Target, a winged helix-turn-helix transcriptional regulator from Kitasatospora purpeofusca: MTRSQAVKLDVCGVTAVVAVIDGKWKTSLLWLLEAGPQRPAEIRRRLPGLSEKVLTQALREMESDGLVHREVHDVLPLKTVYSLTDFGRRLSVALGPVSDLGHERLDRLTAERAEQAGRVGQVGQVGQVGQVESSAS

Starting nanobody: QVQLVESGGGLVQAGGSLRLSCAASGSTFRYYDMGWYRQAPGKQRDFLAVINYDGITIYADSVKGRFTISRDNAKNTAYLQMNSLKVEDTAVYYCAARKFGSSGTQYWGQGTQVTVSS

Predicted complex (target, then binder):
């Protein structure tokens, strides 16, 4: 059973799309391939920590899911080049607003952690030194 | 809405160095890809370098090894360090910003002139 044959066909559109970007590296690969067609060796140089095995797996899954097109140039030595399909390019554009929402969430979480750290620091200051200090900033 | 202002351009002797700065205002800088382009008179605007929020960089072959892009998210500023400058590097240099997935650059600076004399 291929990856595409395992997809349930009676799910909502969001569920269907999320399934194709599942994994650690696929959004980074979309980002790189927006810059144009690239060979696997170029991709690996630009994404430190991405092994050849993991890259090969991710690219094959993205090809099976219709996000990338694999082309073999018949000029020697043979060169394999990956590029975005029309669907892959349109998915990348659709992820822009999703990324914006993600950044709002990250900003909120950063602010919550800074507030909690500031509250813990103030309690520590009062309990630690016995000084009453309202140094507002 | 993001405003980009380049600085650091000027006249420099061949073999010299310049550091361009791009100050961003009006939006959250750290989530944009920041890029540098240049345009000589009568030519198309050429891509030079881009850096994403993770610090991953892509360089045009013509400047690889001589130019270094960087960013300082705390100062909302991108930089282009240009070393071993050549007369052929003479151009107006533009800072650019784009979001993930946009079909092109969303914001451009006004440009800063770099002139390399022999």
């Amino acid at each position: 059973m291929t990856r595409s044959q395992a997809v349930k066909l009676d799910v909502c559109g969001v569920t269907a799309v999320v399934a194709v970007i599942d994994g650690k590296w696929k959004t980074s690969l979309l980002w790189l391939l927006e810059a144009g067609p690239q060979r696997p060796a170029e991709i690996r140089r630009r994404l430190p920590g991405l092994s050849e095995k993991v890259l090969t797996q991710a690219l094959r899954e993205m090809e099976s899911d219709g996000l990338v097109h694999r082309e073999v140039h018949d000029v020697l030595p043979l060169k394999t080049v990956y590029s975005l399909t029309d669907f892959g390019r349109r998915l990348s554009v659709a992820l822009g607003p999703v990324s914006d929402l993600g950044h709002e969430r990250l900003d909120r979480l950063t602010a919550e952690r800074a507030e909690q750290a500031g509250r813990v620091g103030q309690v520590g200051q009062v309990g630690q030194v016995g000084q009453v200090e309202s140094s507002a900033s | 809405q993001v405003q980009l202002v380049e600085s650091g351009g000027g006249l420099v002797q061949a073999g010299g160095s310049l550091r361009l700065s791009c100050a961003a205002s009006g939006s959250t800088f750290r989530y944009y890809d920041m890029g540098w382009y240049r345009q000589a008179p009568g030519k198309q605007r050429d891509f030079l370098a881009v850096i994403n929020y993770d610090g991953i960089t892509i360089y045009a072959d013509s400047v690889k090894g001589r130019f270094t892009i960087s960013r300082d998210n705390a100062k909302n500023t991108a930089y282009l360090q240009m070393n071993s400058l050549k007369v052929e590097d003479t151009a107006v240099y533009y800072c650019a910003a784009r979001k993930f997935g946009s079909s092109g650059t969303q914001y451009w600076g006004q440009g800063t002139q770099v002139t390399v004399s022999s």

The site is mostly helical. One side offers the target's hydrophobic W31, L32 and L95, and the other its H103 and acidic D100 and D107. Both chains are numbered sequentially, without antibody numbering. Every structure here is predicted, and every effect comes from comparing computed interface scores rather than from measurement. Mutations are always in the nanobody, and each design is compared with the parent, the best so far.

## Design 1: D33L, R98K

Problem: D33 packs against and hydrogen-bonds to target W31, while R98 forms a salt bridge with target E34. What do D33L and R98K do?

Solution: Predicted binding is sharply reduced, with no reliable pose. Leucine cannot make the hydrogen bond and lysine has less reach, so either could be responsible.

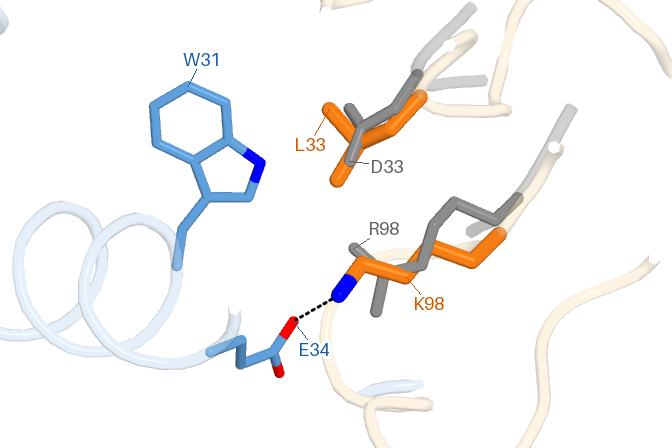
D33L and R98K near target W31 and E34, with old side chains gray, new ones orange and target residues blue. Dashes in these pictures mark polar contacts in a single prediction; the text follows the consensus of the predictions, so the two can differ.

## Design 2: R30K, R98G, T105D

Problem: R30 pairs with target D107 and R98 with target E34, while T105 has no steady contact. How do R30K, R98G and T105D fare?

Solution: Computed binding goes down, and the placement becomes uncertain. Glycine gives up a salt bridge and loosens CDR3, though the other mutations may contribute.

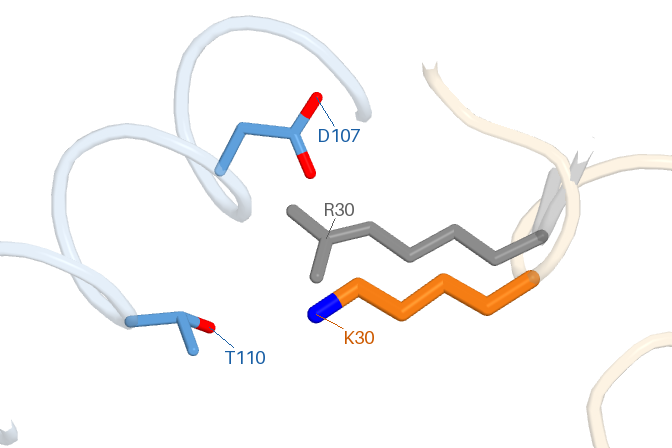
R30K beside target D107 and T110.

## Design 3: Y53S

Problem: Y53, in CDR2, makes no consistent contact with the target. Does Y53S matter?

Solution: It is predicted to boost binding, and the design becomes the parent. Serine makes no steady contact either, so the contacts leave the gain unexplained.

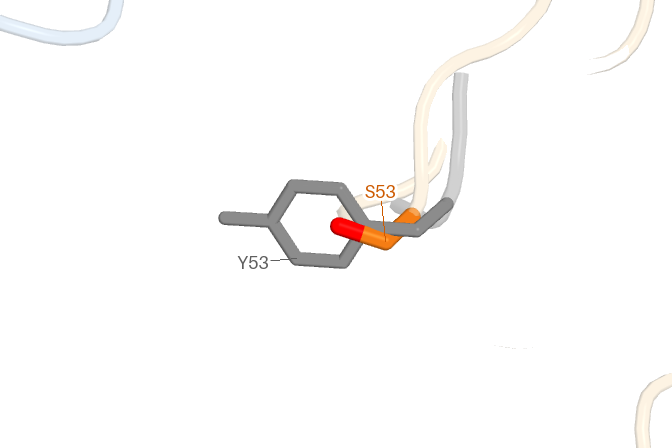
Y53S, with no target residue close enough to draw.

## Design 4: F29I, R30K, S102R

Problem: F29 and S102 have no stable contacts, and R30 bridges to target D107. What follows from F29I, R30K and S102R?

Solution: The design comes out ahead in the prediction, and all three mutations carry forward. I29 stays off the target, K30 preserves the bridge, R102 gains one to target D100, and nanobody F100 now reaches target S92. The added charge pair plausibly helps, though it is not tested alone.

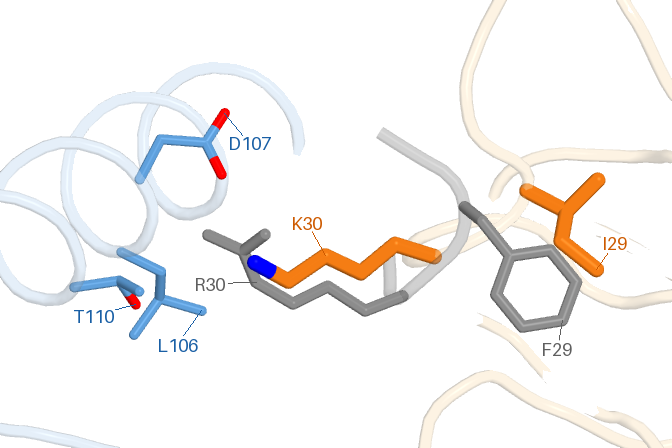
R30K and F29I near target L106, D107 and T110.

## Design 5: D54E, R102S, Q106D

Problem: D54 and Q106 make no steady contacts, while R102 pairs with target D100. What about D54E, R102S and Q106D?

Solution: This design is inferior by the score. E54 only grazes target S28, D106 gains nothing, and both the R102 bridge and F100's contact with target S92 disappear. Shifting the charge negative may suit this acidic site poorly.

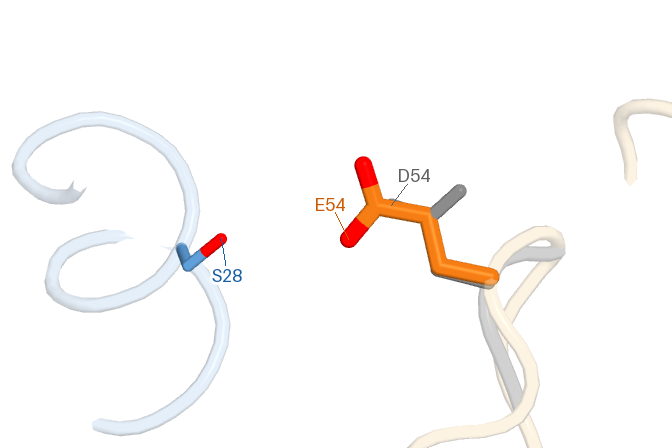
D54E beside target S28.

## Design 6: Y31T, F100L

Problem: Y31 lies against target H103, L106 and D107 and hydrogen-bonds to D107. F100 rests on target W31, S92 and L95. What happens with Y31T and F100L?

Solution: Computed binding falls steeply, and no convincing pose emerges. Removing two rings probably costs much packing surface.

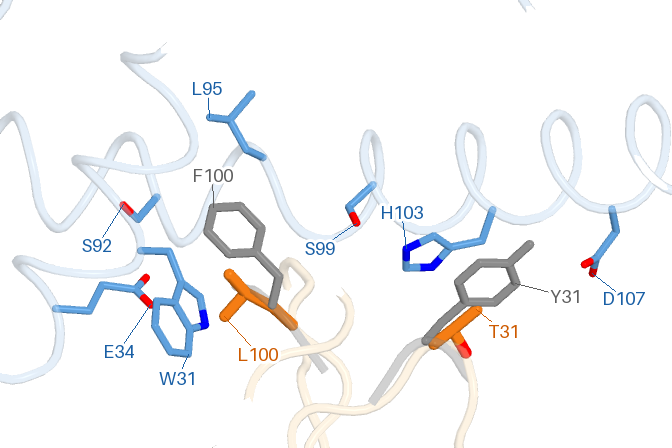
F100L and Y31T overlaid on the parent's pose, near target W31, L95, H103 and D107.

## Design 7: Y31E, I56V, F100H

Problem: Y31 and F100 have those same partners, and I56 packs against target W31, R46 and L47. How do Y31E, I56V and F100H compare?

Solution: They come out far behind in the prediction, without a dependable pose. Glutamate may repel target D107, while the smaller valine and more polar histidine may weaken hydrophobic packing.

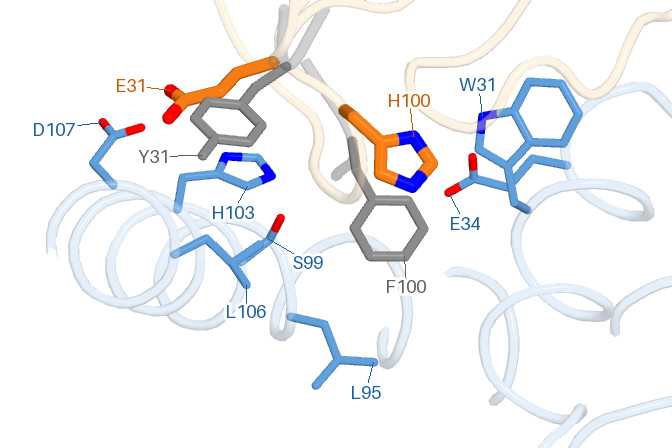
F100H and Y31E overlaid on the parent's pose, near target W31, L95, H103 and D107.

## Design 8: Y31T

Problem: Y31 contacts target H103, L106 and D107. What does Y31T do alone?

Solution: It is predicted to diminish binding greatly, leaving the pose unresolved. Threonine retains a hydroxyl but probably cannot reach target D107 or cover the helix as the ring does. This mutation could account for design 6 by itself.

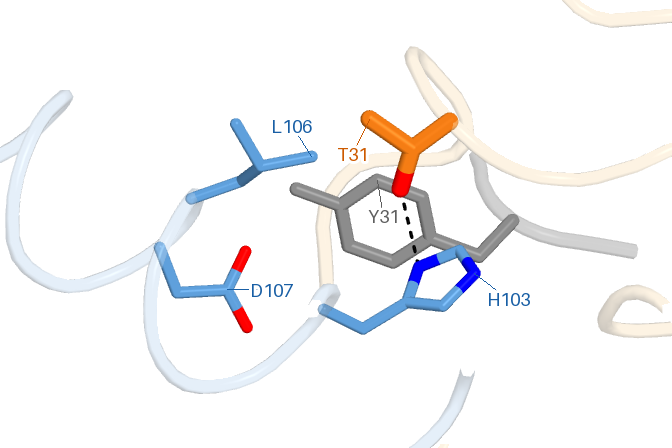
Y31T beside target H103, L106 and D107.

## Design 9: I56F, T105F

Problem: I56 touches target W31, R46 and L47, while T105 has no regular partner. What do I56F and T105F bring?

Solution: Predicted binding is improved, making this the parent. F56 packs against target W25, W31, L47 and P48, so its broad ring likely fills this hydrophobic patch better. F105 makes no steady contact, though an indirect effect is possible. The gain comes despite losing R98's bridge to target E34.

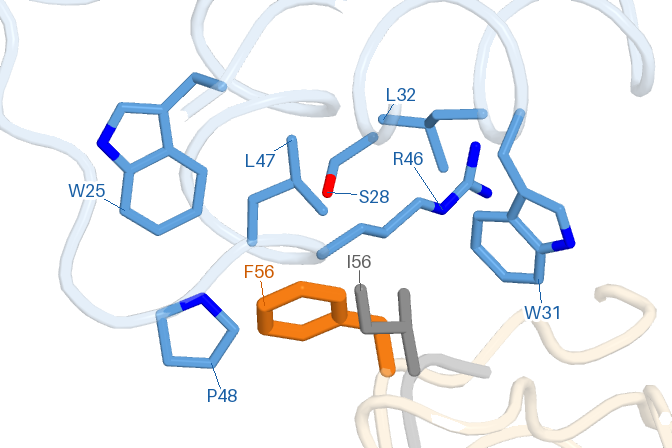
I56F among target W25, W31, R46, L47 and P48.

## Design 10: K30H, F100S, R102K

Problem: K30 bridges to target D107. In this parent, F100 rests on target L95 and S99, and R102 only brushes target E34. What is the effect of K30H, F100S and R102K?

Solution: Computed binding drops heavily, with no trustworthy placement. Mostly neutral histidine is a poor salt-bridge partner and serine offers little packing, which could both contribute.

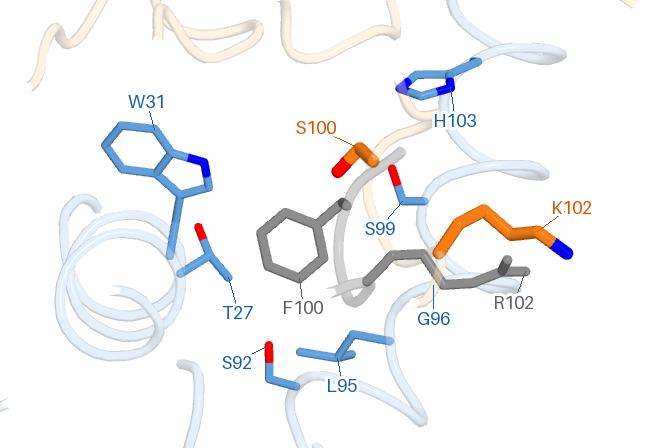
F100S and R102K overlaid on the parent's pose, near target W31, L95 and S99.

## Design 11: F100P, S103A

Problem: F100 covers target L95 and S99, and S103 skims target E34. Where do F100P and S103A lead?

Solution: The design is far inferior by the score and has no settled pose. Proline is the likelier cause, since it removes the aromatic ring and constrains the CDR3 backbone.

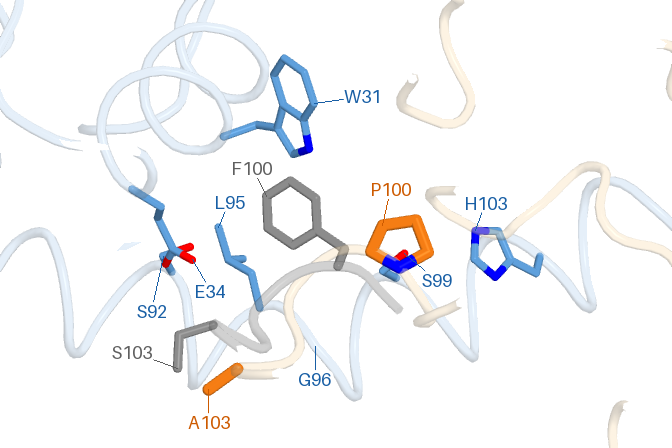
F100P and S103A overlaid on the parent's pose, near target E34, L95 and S99.

## Design 12: Y31L, T57D, F100D

Problem: Y31 sits on target H103, L106 and D107, T57 grazes target W31 and R46, and F100 meets target L95 and S99. How do Y31L, T57D and F100D perform?

Solution: Predicted binding is much reduced, and the pose is unreliable. Leucine cannot hydrogen-bond to target D107, and aspartate is probably a poor neighbor for target L95.

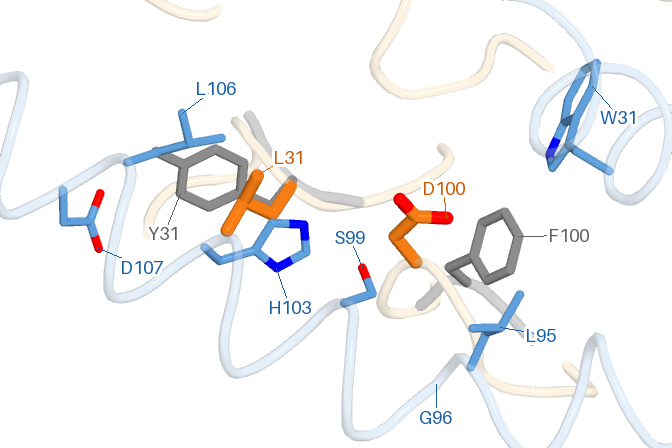
F100D and Y31L overlaid on the parent's pose, near target L95, S99, H103 and D107.

## Design 13: N52L, I58L

Problem: N52 packs against target W31, and I58 against target W31, L32 and R46. What comes of N52L and I58L?

Solution: The pair falls far behind in the prediction, with no clear pose. Both new side chains are hydrophobic, so the fit around target W31 may depend on shape as well as greasiness.

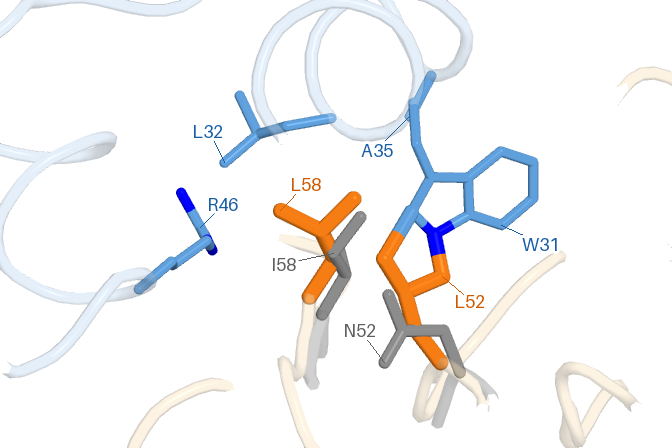
I58L and N52L near target W31, L32, A35 and R46.

## Design 14: F56L

Problem: F56 contacts target W25, W31, L47 and P48. What does F56L change?

Solution: It is predicted to diminish binding. Leucine keeps target W31 and L47 and picks up L32, but loses W25 and P48. The ring apparently spans the patch better, which supports a role for F56 in design 9.

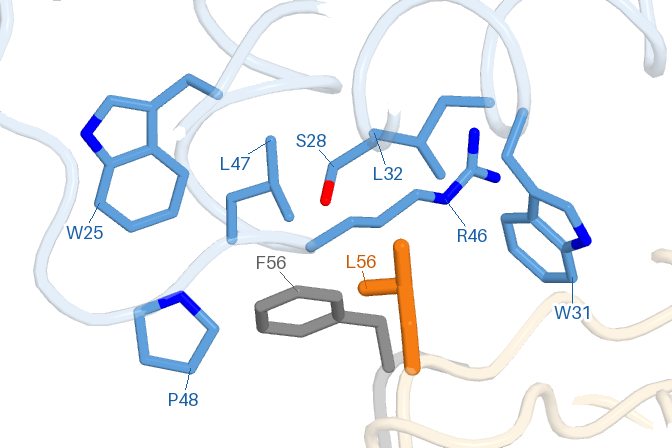
F56L among target W25, W31, L32, L47 and P48.

## Design 15: T57D, F100Y

Problem: T57 lightly touches target W31 and R46, and F100 lies on target L95 and S99. What results from T57D and F100Y?

Solution: Computed binding goes down. D57 only grazes target R46, Y100 keeps phenylalanine's partners and adds target W31, and I58 gains target A35. These contacts do not explain the decline, though partly burying a new charge or hydroxyl could be costly.

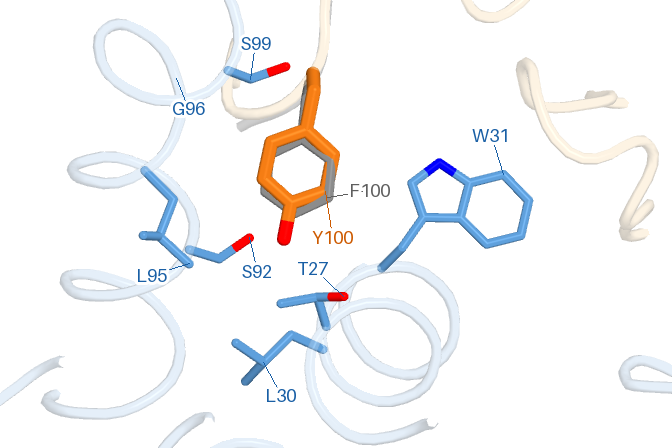
F100Y near target W31, L95 and S99.

## Design 16: Y59V

Problem: Y59 makes marginal contact with target R46. Does Y59V make a difference?

Solution: Predicted binding is essentially unchanged, and the parent stays. Valine has no steady contact, suggesting that the tyrosine's touch contributes little.

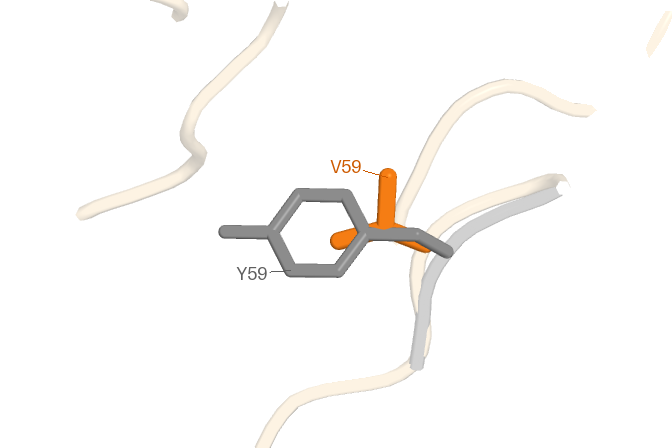
Y59V, with no target residue near enough to show.

## Design 17: I58D, K99D

Problem: I58 packs against target W31, L32 and R46, and K99 pairs with target D100. What do I58D and K99D do?

Solution: Computed binding plunges, and the nanobody adopts a different pose. D58 has no stable contact. D99 touches target W31 and hydrogen-bonds to target S99, but lies near the like-charged target D100. Lost packing and charge repulsion probably both count.

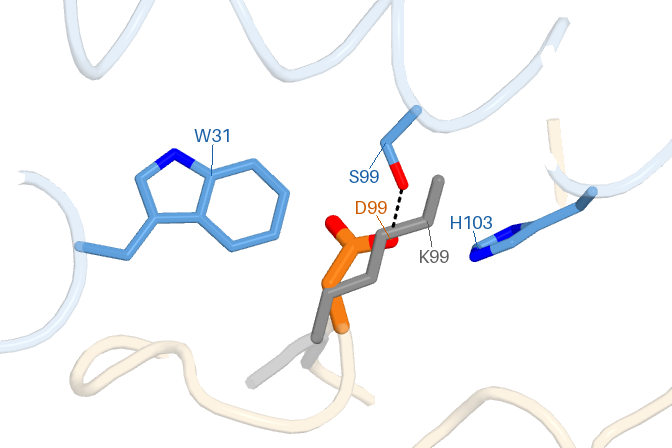
K99D near target W31, S99 and H103, with the parent overlaid on the variant's pose.

## Design 18: Y31R, Y59Q, G101V

Problem: Y31 engages target H103, L106 and D107, Y59 brushes target R46, and G101 skims target S92 and V93. How do Y31R, Y59Q and G101V fare?

Solution: The design is much inferior by the score, and its placement is uncertain. Arginine could pair with target D107 but may not replace the ring's packing, and valine may crowd CDR3.

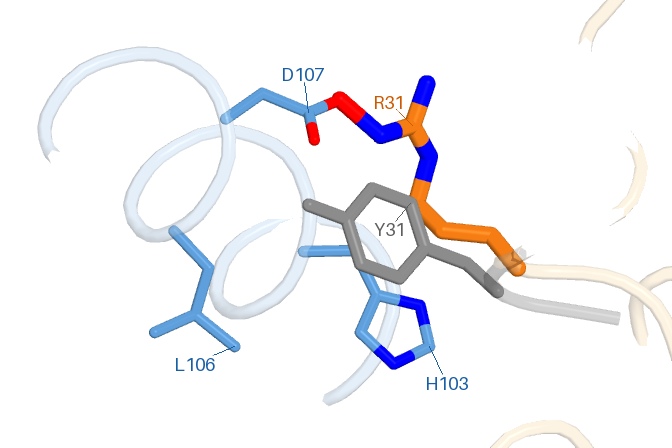
Y31R beside target H103, L106 and D107.

## What the target wants

The best overall is design 9, which carries F29I, R30K, Y53S, I56F, S102R and T105F. Its modelled interface is confident, and its predicted binding is far better than at the start.

Final nanobody: QVQLVESGGGLVQAGGSLRLSCAASGSTIKYYDMGWYRQAPGKQRDFLAVINSDGFTIYADSVKGRFTISRDNAKNTAYLQMNSLKVEDTAVYYCAARKFGRSGFQYWGQGTQVTVSS

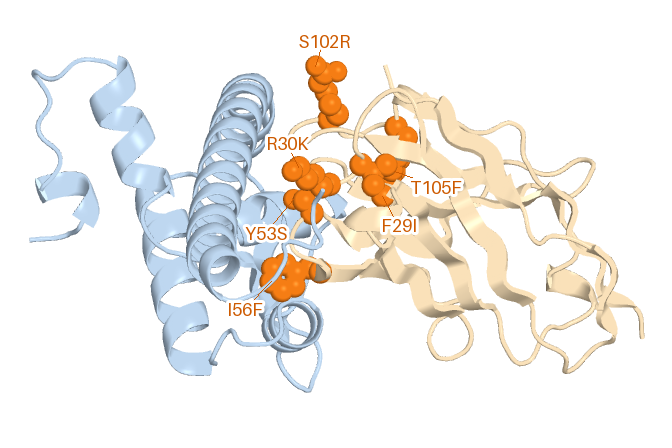
The whole final complex, with the target pale blue, the nanobody pale orange and side chains that differ from the start as orange spheres.

The predictions favor three aromatic anchors on the nanobody. Y31 packs along target H103, L106 and D107 and hydrogen-bonds to D107, while F56 spans target W25, W31, L47 and P48. Single mutations support both. F100 covers target L95 and S99, and every design replacing it scores lower, although each also carries other mutations.

Around target W31, the predictions favor keeping the nanobody's D33, V50, N52 and I58, a close-fitting mix of polar and hydrophobic side chains. Positive residues at nanobody positions 30 and 99 complement target D107 and D100. Nanobody position 59 tolerates valine, and R98's salt bridge appears dispensable.

The modelled results argue against shrinking the anchors, placing acids against the target's aspartates or hydrophobic patches, and assuming that one hydrophobic side chain can stand in for another.